User: The target is the endolytic peptidoglycan transglycosylase RlpA: MPLRHAARAALACLALAGSVPCAQAEVASWYGSGHRTANGERFAPDGLTAAHRSLPFGTRVRVTYGRRSVVVRINDRGPFIAGRAIDLSRGAARAIGLSGVGRVHLAILG

The starting antibody Fv, numbered sequentially along each chain, is: VH: QVQLLQSGAELVRPGSSVKISCKASGYDLDDYFMHWVKQRPGQGLEWIGQISAFFGATHYNGNFRDKATLTADKSSSTAYMHLSSLTSEDSAVYFCARAKGPDRPLDYWGQGTLVTVSA VL: DIQMTQSPASLSVSVGETVTITCRASENINNALIWYQQKQGKSPQLLVYAASNLADGVPSRFSGSGSGTQYSLKINSLQSEDFGSYYCQHLGVNEFTFGAGTKLEIK

Predicted starting complex, target first:
Amino acid sequence: MPLRHAARAALACLALAGSVPCAQAEVASWYGSGHRTANGERFAPDGLTAAHRSLPFGTRVRVTYGRRSVVVRINDRGPFIAGRAIDLSRGAARAIGLSGVGRVHLAILG
Amino acid sequence: QVQLLQSGAELVRPGSSVKISCKASGYDLDDYFMHWVKQRPGQGLEWIGQISAFFGATHYNGNFRDKATLTADKSSSTAYMHLSSLTSEDSAVYFCARAKGPDRPLDYWGQGTLVTVSA
Amino acid sequence: DIQMTQSPASLSVSVGETVTITCRASENINNALIWYQQKQGKSPQLLVYAASNLADGVPSRFSGSGSGTQYSLKINSLQSEDFGSYYCQHLGVNEFTFGAGTKLEIK
Repeated sequence: MPLRHAARAALACLALAGSVPCAQAEVASWYGSGHRTANGERFAPDGLTAAHRSLPFGTRVRVTYGRRSVVVRINDRGPFIAGRAIDLSRGAARAIGLSGVGRVHLAILG
Repeated sequence: QVQLLQSGAELVRPGSSVKISCKASGYDLDDYFMHWVKQRPGQGLEWIGQISAFFGATHYNGNFRDKATLTADKSSSTAYMHLSSLTSEDSAVYFCARAKGPDRPLDYWGQGTLVTVSA
Repeated sequence: DIQMTQSPASLSVSVGETVTITCRASENINNALIWYQQKQGKSPQLLVYAASNLADGVPSRFSGSGSGTQYSLKINSLQSEDFGSYYCQHLGVNEFTFGAGTKLEIK
């Protein structure tokens, strides 16, 4: 990617982040049970996956809780409660110590 | 088939304690949260707390933090609630109920355990 | 802490009538709202989650609606098995507040 495109992306992020950062804190939860995820896979509770309402299946997302992060692959839909952004698999929740509902930072990796 | 089977009714004296069991069958206790709910006679539902057997983590309603202690035993697939320093205000039916995650609805409920605190 | 104000406290109705039960939150709860049914002498059962989604096996005569601070449960064409108590619940962050309940009685 040319330097000018990278610089414009950085400037657009800074301009948009006058009072709003590029990655916002979101509310995350987790789940440990299911049979089939929304993309048709068998649910693997100890895998590194997540449910999201709108991100394309296969999207990789870095989820940061405090000082710990995990990368998950979107393979499911939800959460269905407004104000919740993402539901992690149990394995992803364990990796970052998210034992309940918590605020996380989400970074879309592609 | 999912089932939550609670221990039988308790008749106890003020100042004593009681431990209520909730045996889960038809699913893995580690995959779910267990909640506890109080219902006084003729009154509504009051949330006591939740436990994750997988994380060993508990969260309590502040009104119950010094009253209730939640535990779970994976090997027996049983959740427990210990109520201490009982008074007549603790006379109620107590329900266990499971949830798929820490902020999910209570999709299966136990039959309830009546606790009666009488002098 | 979020308070849940449920109304009416009781309601006398006949089979075939349509009823509406309301639940007001003290602040915006973003559809994190559940409805339960408790028949007399029984455990509560899940009816509606996320304000408007029917749980499995719930008859289509039940519907949930609302947003922000105002939520409703509607029962169209009431059946004899629908009498009992109804509770709303907020699913907060480590806080799970119930409304006081609505008793639905035979007129």

Model: All structures and binding effects discussed here are computed predictions, not experimental findings.

User: The first variant has isoleucine in place of heavy Pro102, which rests against target Trp30, Gly100 and Val101, and arginine in place of light Asn53, which has no lasting target contact. Is the effect enhancing, neutral or detrimental?

Model: Strongly detrimental, by prediction, so the starting design stays. The variant cannot be placed reliably on the target, leaving no contacts to explain the loss.

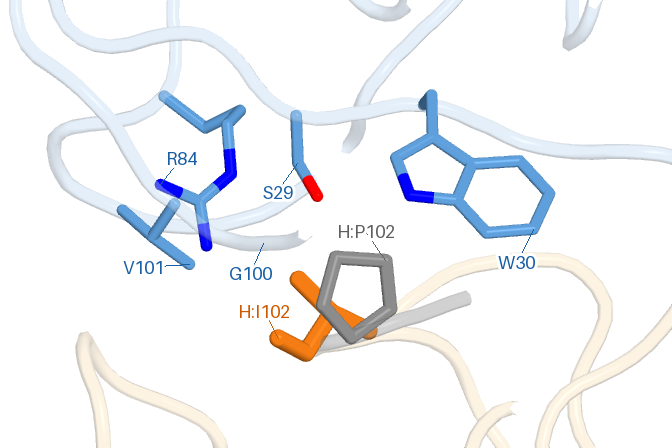
Isoleucine in place of heavy Pro102, with the old side chain gray, the new one orange, and target residues including Trp30, Gly100 and Val101 blue. Only one of the repeated predictions is pictured each time, with dashes for its possible hydrogen bonds; the text follows the consensus of the predictions, so the two can differ.

User: Take tyrosine in place of heavy Phe55, which lies against target Trp30, Ala93, Arg94, Leu98 and Ser99, with aspartate in place of light Asn53. Is it worth synthesizing for tighter binding?

Model: No, it is predicted to bind far worse than the start. No dependable bound structure emerges, and either replacement could be responsible.

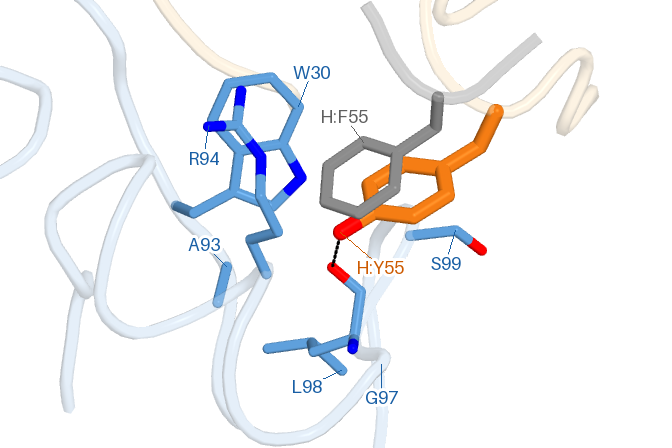
Tyrosine in place of heavy Phe55, near target Trp30, Ala93, Arg94 and Leu98.

User: Heavy Asp31 touches target Gly32 and forms a salt bridge with Arg90, while heavy Phe33 meets target Trp30. How does binding change with asparagine in place of Asp31 and threonine in place of Phe33?

Model: The pair boosts predicted binding, and both carry forward. Asparagine still touches target Gly32 and hydrogen-bonds to Arg90, while threonine keeps the Trp30 contact. Heavy Lys100 gains a backbone-to-backbone hydrogen bond with target Gly32. The smaller threonine may let the loops settle closer, though neither replacement is tested alone.

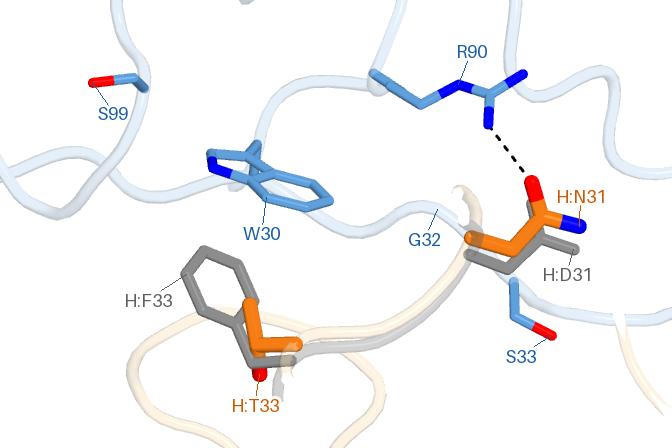
Asparagine and threonine in place of heavy Asp31 and Phe33, near target Trp30, Gly32 and Arg90.

User: Next comes glutamate in place of heavy Lys100, with that backbone bond, and histidine in place of heavy Arg104, which touches target Tyr31 and pairs with Asp87. Gain, loss or wash?

Model: A predicted gain, so both are kept. The backbone bond persists, and histidine hydrogen-bonds to target Asp87. Light Leu91 and Asn94 gain hydrogen bonds to target Arg84 and Val101 respectively, while heavy Asp103 trades its hydrogen bond to target Ser29 for packing. The benefit may come from a better-seated light chain.

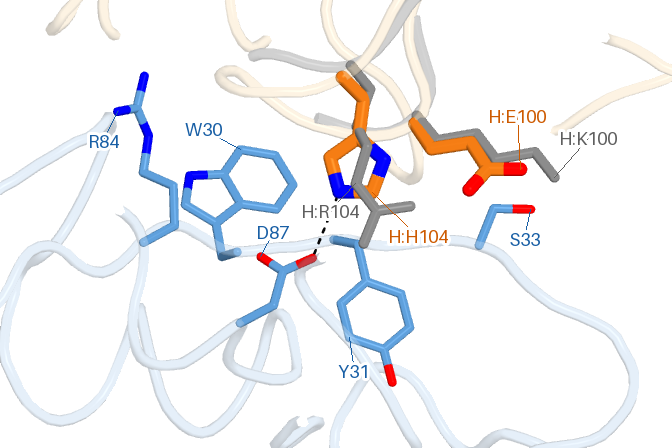
Glutamate and histidine in place of heavy Lys100 and Arg104, near target Tyr31, Ser33 and Asp87.

User: Light Val93 contacts target Val101. Does isoleucine in place of Val93 enhance affinity over the best design so far?

Model: Yes, modelled affinity is enhanced, and isoleucine is retained. It meets the same target valine, and its extra carbon probably fills out that hydrophobic contact.

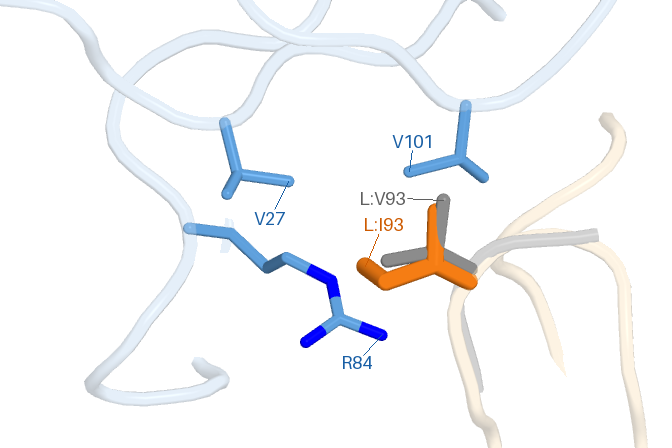
Isoleucine in place of light Val93, near target Val27, Arg84 and Val101.

User: Heavy Asp103 sits against target Ser29, Arg84 and Val101, forming a salt bridge with the arginine. Would tyrosine in place of Asp103 hurt the binder's grip?

Model: Yes, it is expected to weaken binding greatly, so aspartate stays. Tyrosine also reaches target Val27 and Ile81 and makes a backbone hydrogen bond to Arg84, but the salt bridge disappears, as do the hydrogen bonds from light Leu91 and Asn94. Added surface apparently cannot make up for those polar links.

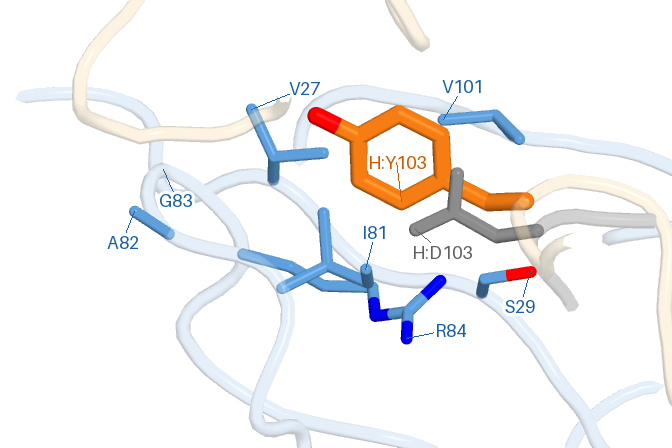
Tyrosine in place of heavy Asp103, near target Val27, Ser29, Ile81 and Arg84.

User: How would you classify lysine in place of light Gly92, which only grazes target Arg84?

Model: As strongly detrimental to predicted affinity, so glycine stays. Lysine hardly engages that arginine either, and light Ala50 loses contact with target Phe80. A long, positive side chain near an arginine may shift the light chain.

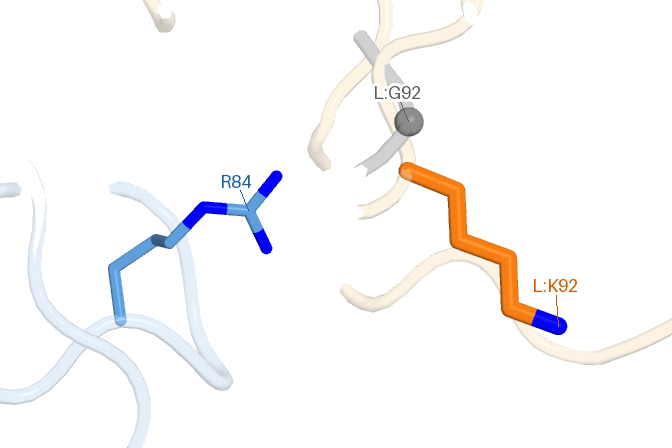
Lysine in place of light Gly92, near target Arg84.

User: Heavy Tyr32 leans on target Ser33, and heavy Glu100 bonds to target Gly32 through the backbone. For tighter binding, is it worth making arginine in place of Tyr32 with lysine in place of Glu100?

Model: Probably not; computed binding looks about unchanged, and neither is adopted. Arginine keeps the contact with target Ser33 and adds a hydrogen bond. Lysine preserves the backbone bond, which presumably needs no particular side chain.

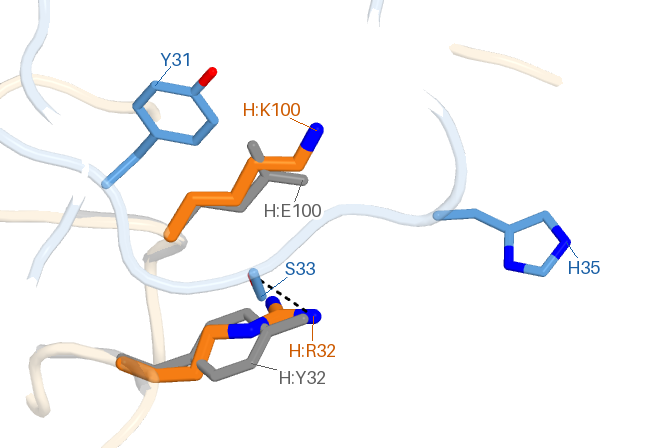
Arginine and lysine in place of heavy Tyr32 and Glu100, near target Tyr31, Ser33 and His35.

User: What happens with tryptophan in place of heavy Ser52, which brushes target Trp30, and glycine in place of heavy Pro102, which covers target Trp30, Gly100 and Val101?

Model: Predicted binding erodes severely, and the variant is dropped. Tryptophan contacts target Trp30, Arg94, Leu98 and Ser99, but glycine leaves Trp30 and scarcely reaches the other two. Heavy Asp30 and Asn31 switch their hydrogen bonds from target Arg90 to Arg94. Lost proline packing and rigidity, displacement by the tryptophan, or both could explain it.

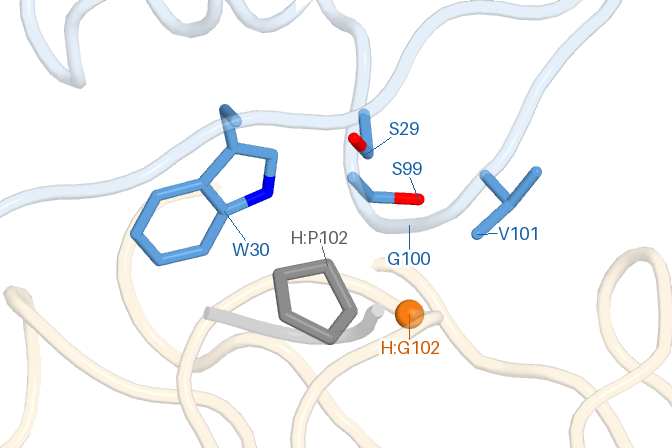
Glycine in place of heavy Pro102, near target Trp30, Gly100 and Val101.

User: Try threonine in place of that same heavy Pro102, plus aspartate in place of heavy Asn31, which touches target Gly32 and hydrogen-bonds to Arg90. Gain, loss or wash?

Model: A predicted loss, so neither stays. Threonine hydrogen-bonds to the backbone of target Trp30 and packs against Trp30 and Gly100, but no longer Val101. Aspartate forms a salt bridge with target Arg90 but leaves Gly32. The new polar bonds may not repay the lost packing and the cost of shedding water.

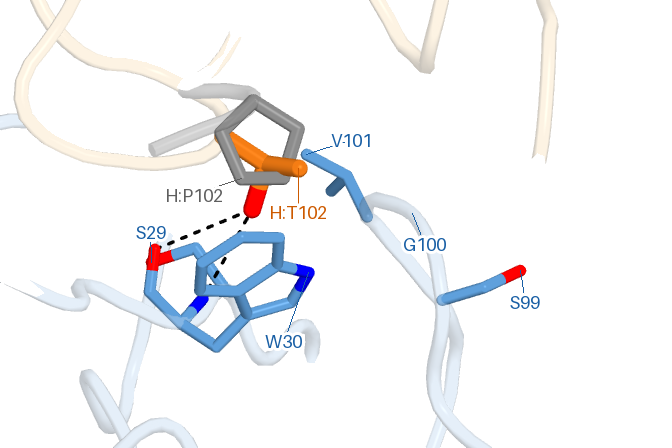
Threonine in place of heavy Pro102, near target Trp30, Gly100 and Val101.

User: Does glutamine in place of light Ile93, which presses on target Val101, improve on the best design so far?

Model: No, modelled affinity is greatly diminished, and isoleucine remains. Glutamine still meets target Val101, but light Asn94 loses its packing and hydrogen bond there. Heavy Asp103 swaps packing on target Ser29 for a hydrogen bond and lies near the like charge of target Asp87. A nonpolar residue at light 93 seems to hold this region in better alignment.

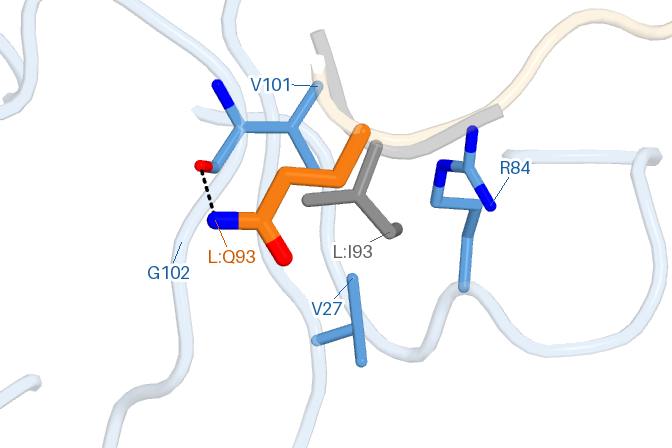
Glutamine in place of light Ile93, near target Val27, Arg84 and Val101.

User: Consider lysine in place of heavy Glu100, backbone-bonded to target Gly32, with valine in place of light Ala50, which touches target Phe80. Would that hurt the grip?

Model: No, it is predicted to improve it, and both carry forward. Lysine keeps the backbone bond, while valine reaches target Ile81 as well as Phe80. Broader hydrophobic contact is a plausible reason, although valine is not tested alone.

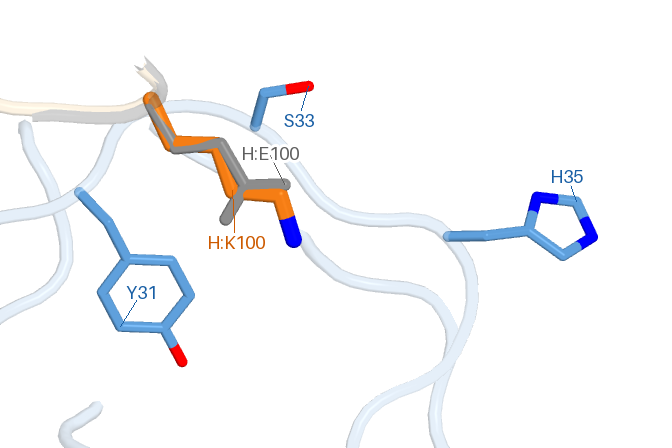
Lysine in place of heavy Glu100, near target Tyr31, Ser33 and His35.

User: Classify phenylalanine in place of heavy Ser52, just within reach of target Trp30, together with glycine in place of light Ile93, which contacts target Val101.

Model: Strongly detrimental in the prediction, so both are discarded. Phenylalanine meets target Trp30, Ser99 and Gly100, but glycine nearly loses Val101, and heavy Asn31 comes off target Gly32. Removing the isoleucine's packing probably costs something, and bulk at heavy 52 may too.

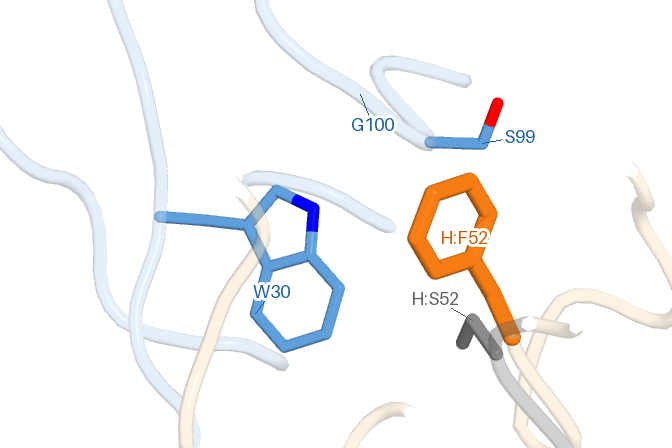
Phenylalanine in place of heavy Ser52, near target Trp30, Ser99 and Gly100.

User: Heavy Phe54 lies against target Arg90 and Arg94, and heavy Gly101 skims target Trp30 and Tyr31. Is valine in place of Phe54 with aspartate in place of Gly101 worth synthesizing?

Model: No, it is expected to bind far worse, and is set aside. Valine touches target Trp30 and Arg90 but not Arg94. Aspartate presses on target Trp30 and Tyr31, close to the negative Asp87. Heavy Thr33, Phe55 and Lys100 lose their respective links to target Trp30, Leu98 and Gly32. Charge repulsion and the missing aromatic ring are both plausible causes.

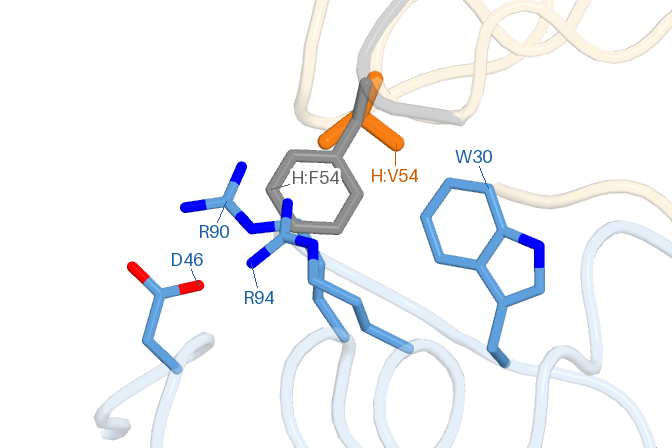
Valine in place of heavy Phe54, near target Trp30, Arg90 and Arg94.

User: Light Val50 contacts target Phe80 and Ile81, while light Asn94 touches target Val101 and hydrogen-bonds to its backbone. What do alanine in place of Val50 and leucine in place of Asn94 do?

Model: They erode predicted binding and are not kept. Alanine still reaches both partners, and light Ile93 picks up target Val27, but leucine makes little contact with target Val101. Its side chain cannot hydrogen-bond, which may matter, though the smaller alanine could also contribute.

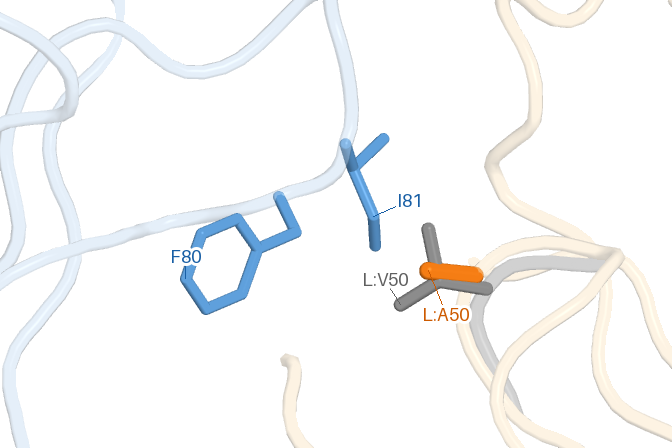
Alanine in place of light Val50, near target Phe80 and Ile81.

User: Check tyrosine in place of heavy Phe55, nestled among target Trp30, Ala93, Arg94, Leu98 and Ser99, with serine in place of light Ala32, which touches target Ile81. Gain, loss or wash?

Model: A large predicted loss, so neither is adopted. Tyrosine hydrogen-bonds to the backbone of target Arg90 and Arg94 but loses Leu98, while serine still touches Ile81. Both add hydroxyls at nonpolar contacts, where burying them may be costly.

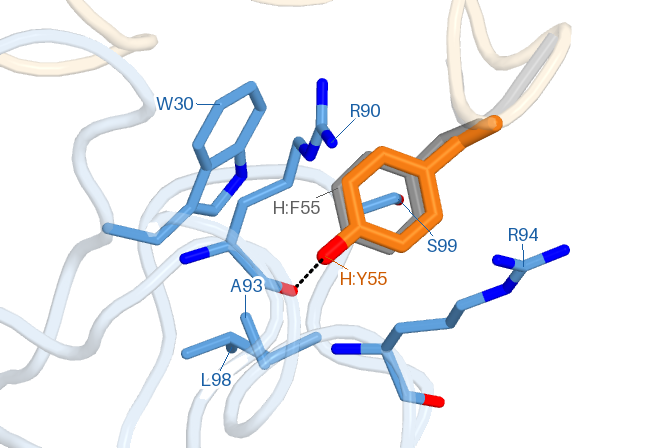
Tyrosine in place of heavy Phe55, near target Trp30, Arg90, Arg94 and Leu98.

User: Heavy Asp103 contacts target Ser29 and Val101 and pairs with Arg84. Does glutamate in place of Asp103 enhance affinity?

Model: No, computed affinity is greatly diminished, and aspartate stays. Glutamate keeps the salt bridge and the contact with target Val101 but leaves Ser29. Light Ile93 gains target Val27, while light Asn94 loses its hold on target Val101. As with tyrosine, a longer side chain seems to disturb its neighbours, so charge alone is probably insufficient.

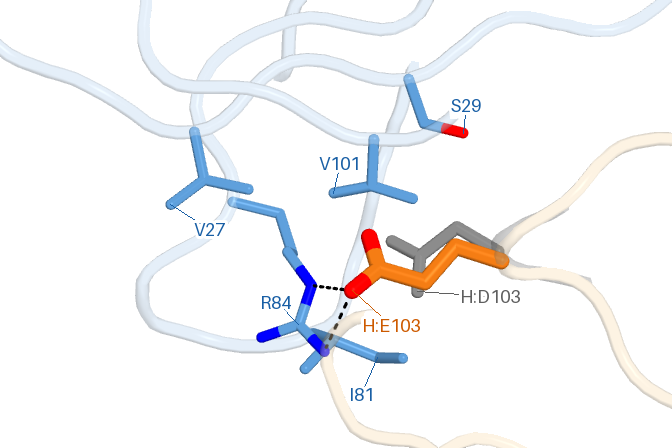
Glutamate in place of heavy Asp103, near target Ser29, Arg84 and Val101.

User: Which design is best overall?

Model: It carries heavy Asn31, Thr33 and His104 and light Val50 and Ile93, with heavy 100 back at its original lysine. It is predicted to bind far better than the start, with a confidently modelled interface.

Its sequence is: VH: QVQLLQSGAELVRPGSSVKISCKASGYDLDNYTMHWVKQRPGQGLEWIGQISAFFGATHYNGNFRDKATLTADKSSSTAYMHLSSLTSEDSAVYFCARAKGPDHPLDYWGQGTLVTVSA VL: DIQMTQSPASLSVSVGETVTITCRASENINNALIWYQQKQGKSPQLLVYVASNLADGVPSRFSGSGSGTQYSLKINSLQSEDFGSYYCQHLGINEFTFGAGTKLEIK

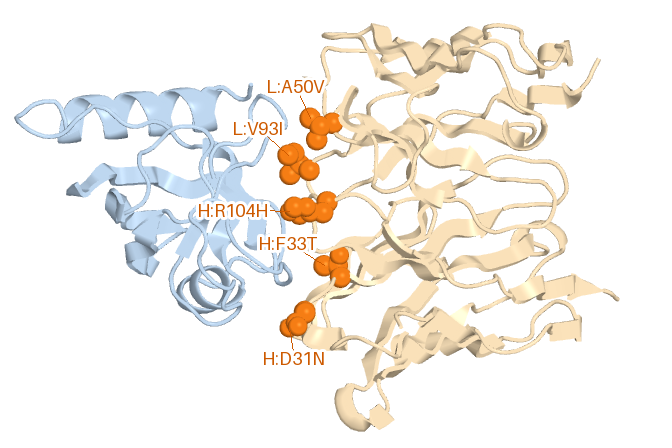
The whole final complex, with the target pale blue, the binder pale orange and side chains that differ from the start as orange spheres.

User: What does this target want from a binder?

Model: The predictions favor surrounding target Trp30 with heavy Thr33, Phe55 and Pro102, and laying aromatic heavy Phe54 against target Arg90 and Arg94. They favor modest nonpolar side chains on the light chain: Ile93 against target Val101, and Val50 and Ala32 at the patch formed by target Phe80 and Ile81.

The preferred polar partners are compact: heavy Asp103 for target Arg84, heavy His104 for target Asp87, heavy Asn31 for target Arg90, and light Asn94 for the backbone of target Val101.

Single replacements argue against a larger residue at heavy 103, glutamine at light 93 and lysine at light 92. Less certainly, because the evidence comes from pairs, the predictions disfavor replacing heavy Pro102, Phe54 or Phe55 or light Asn94, adding bulk at heavy 52, or putting an acid at heavy 101. Extra contacts often fail to improve predicted binding when existing ones are lost.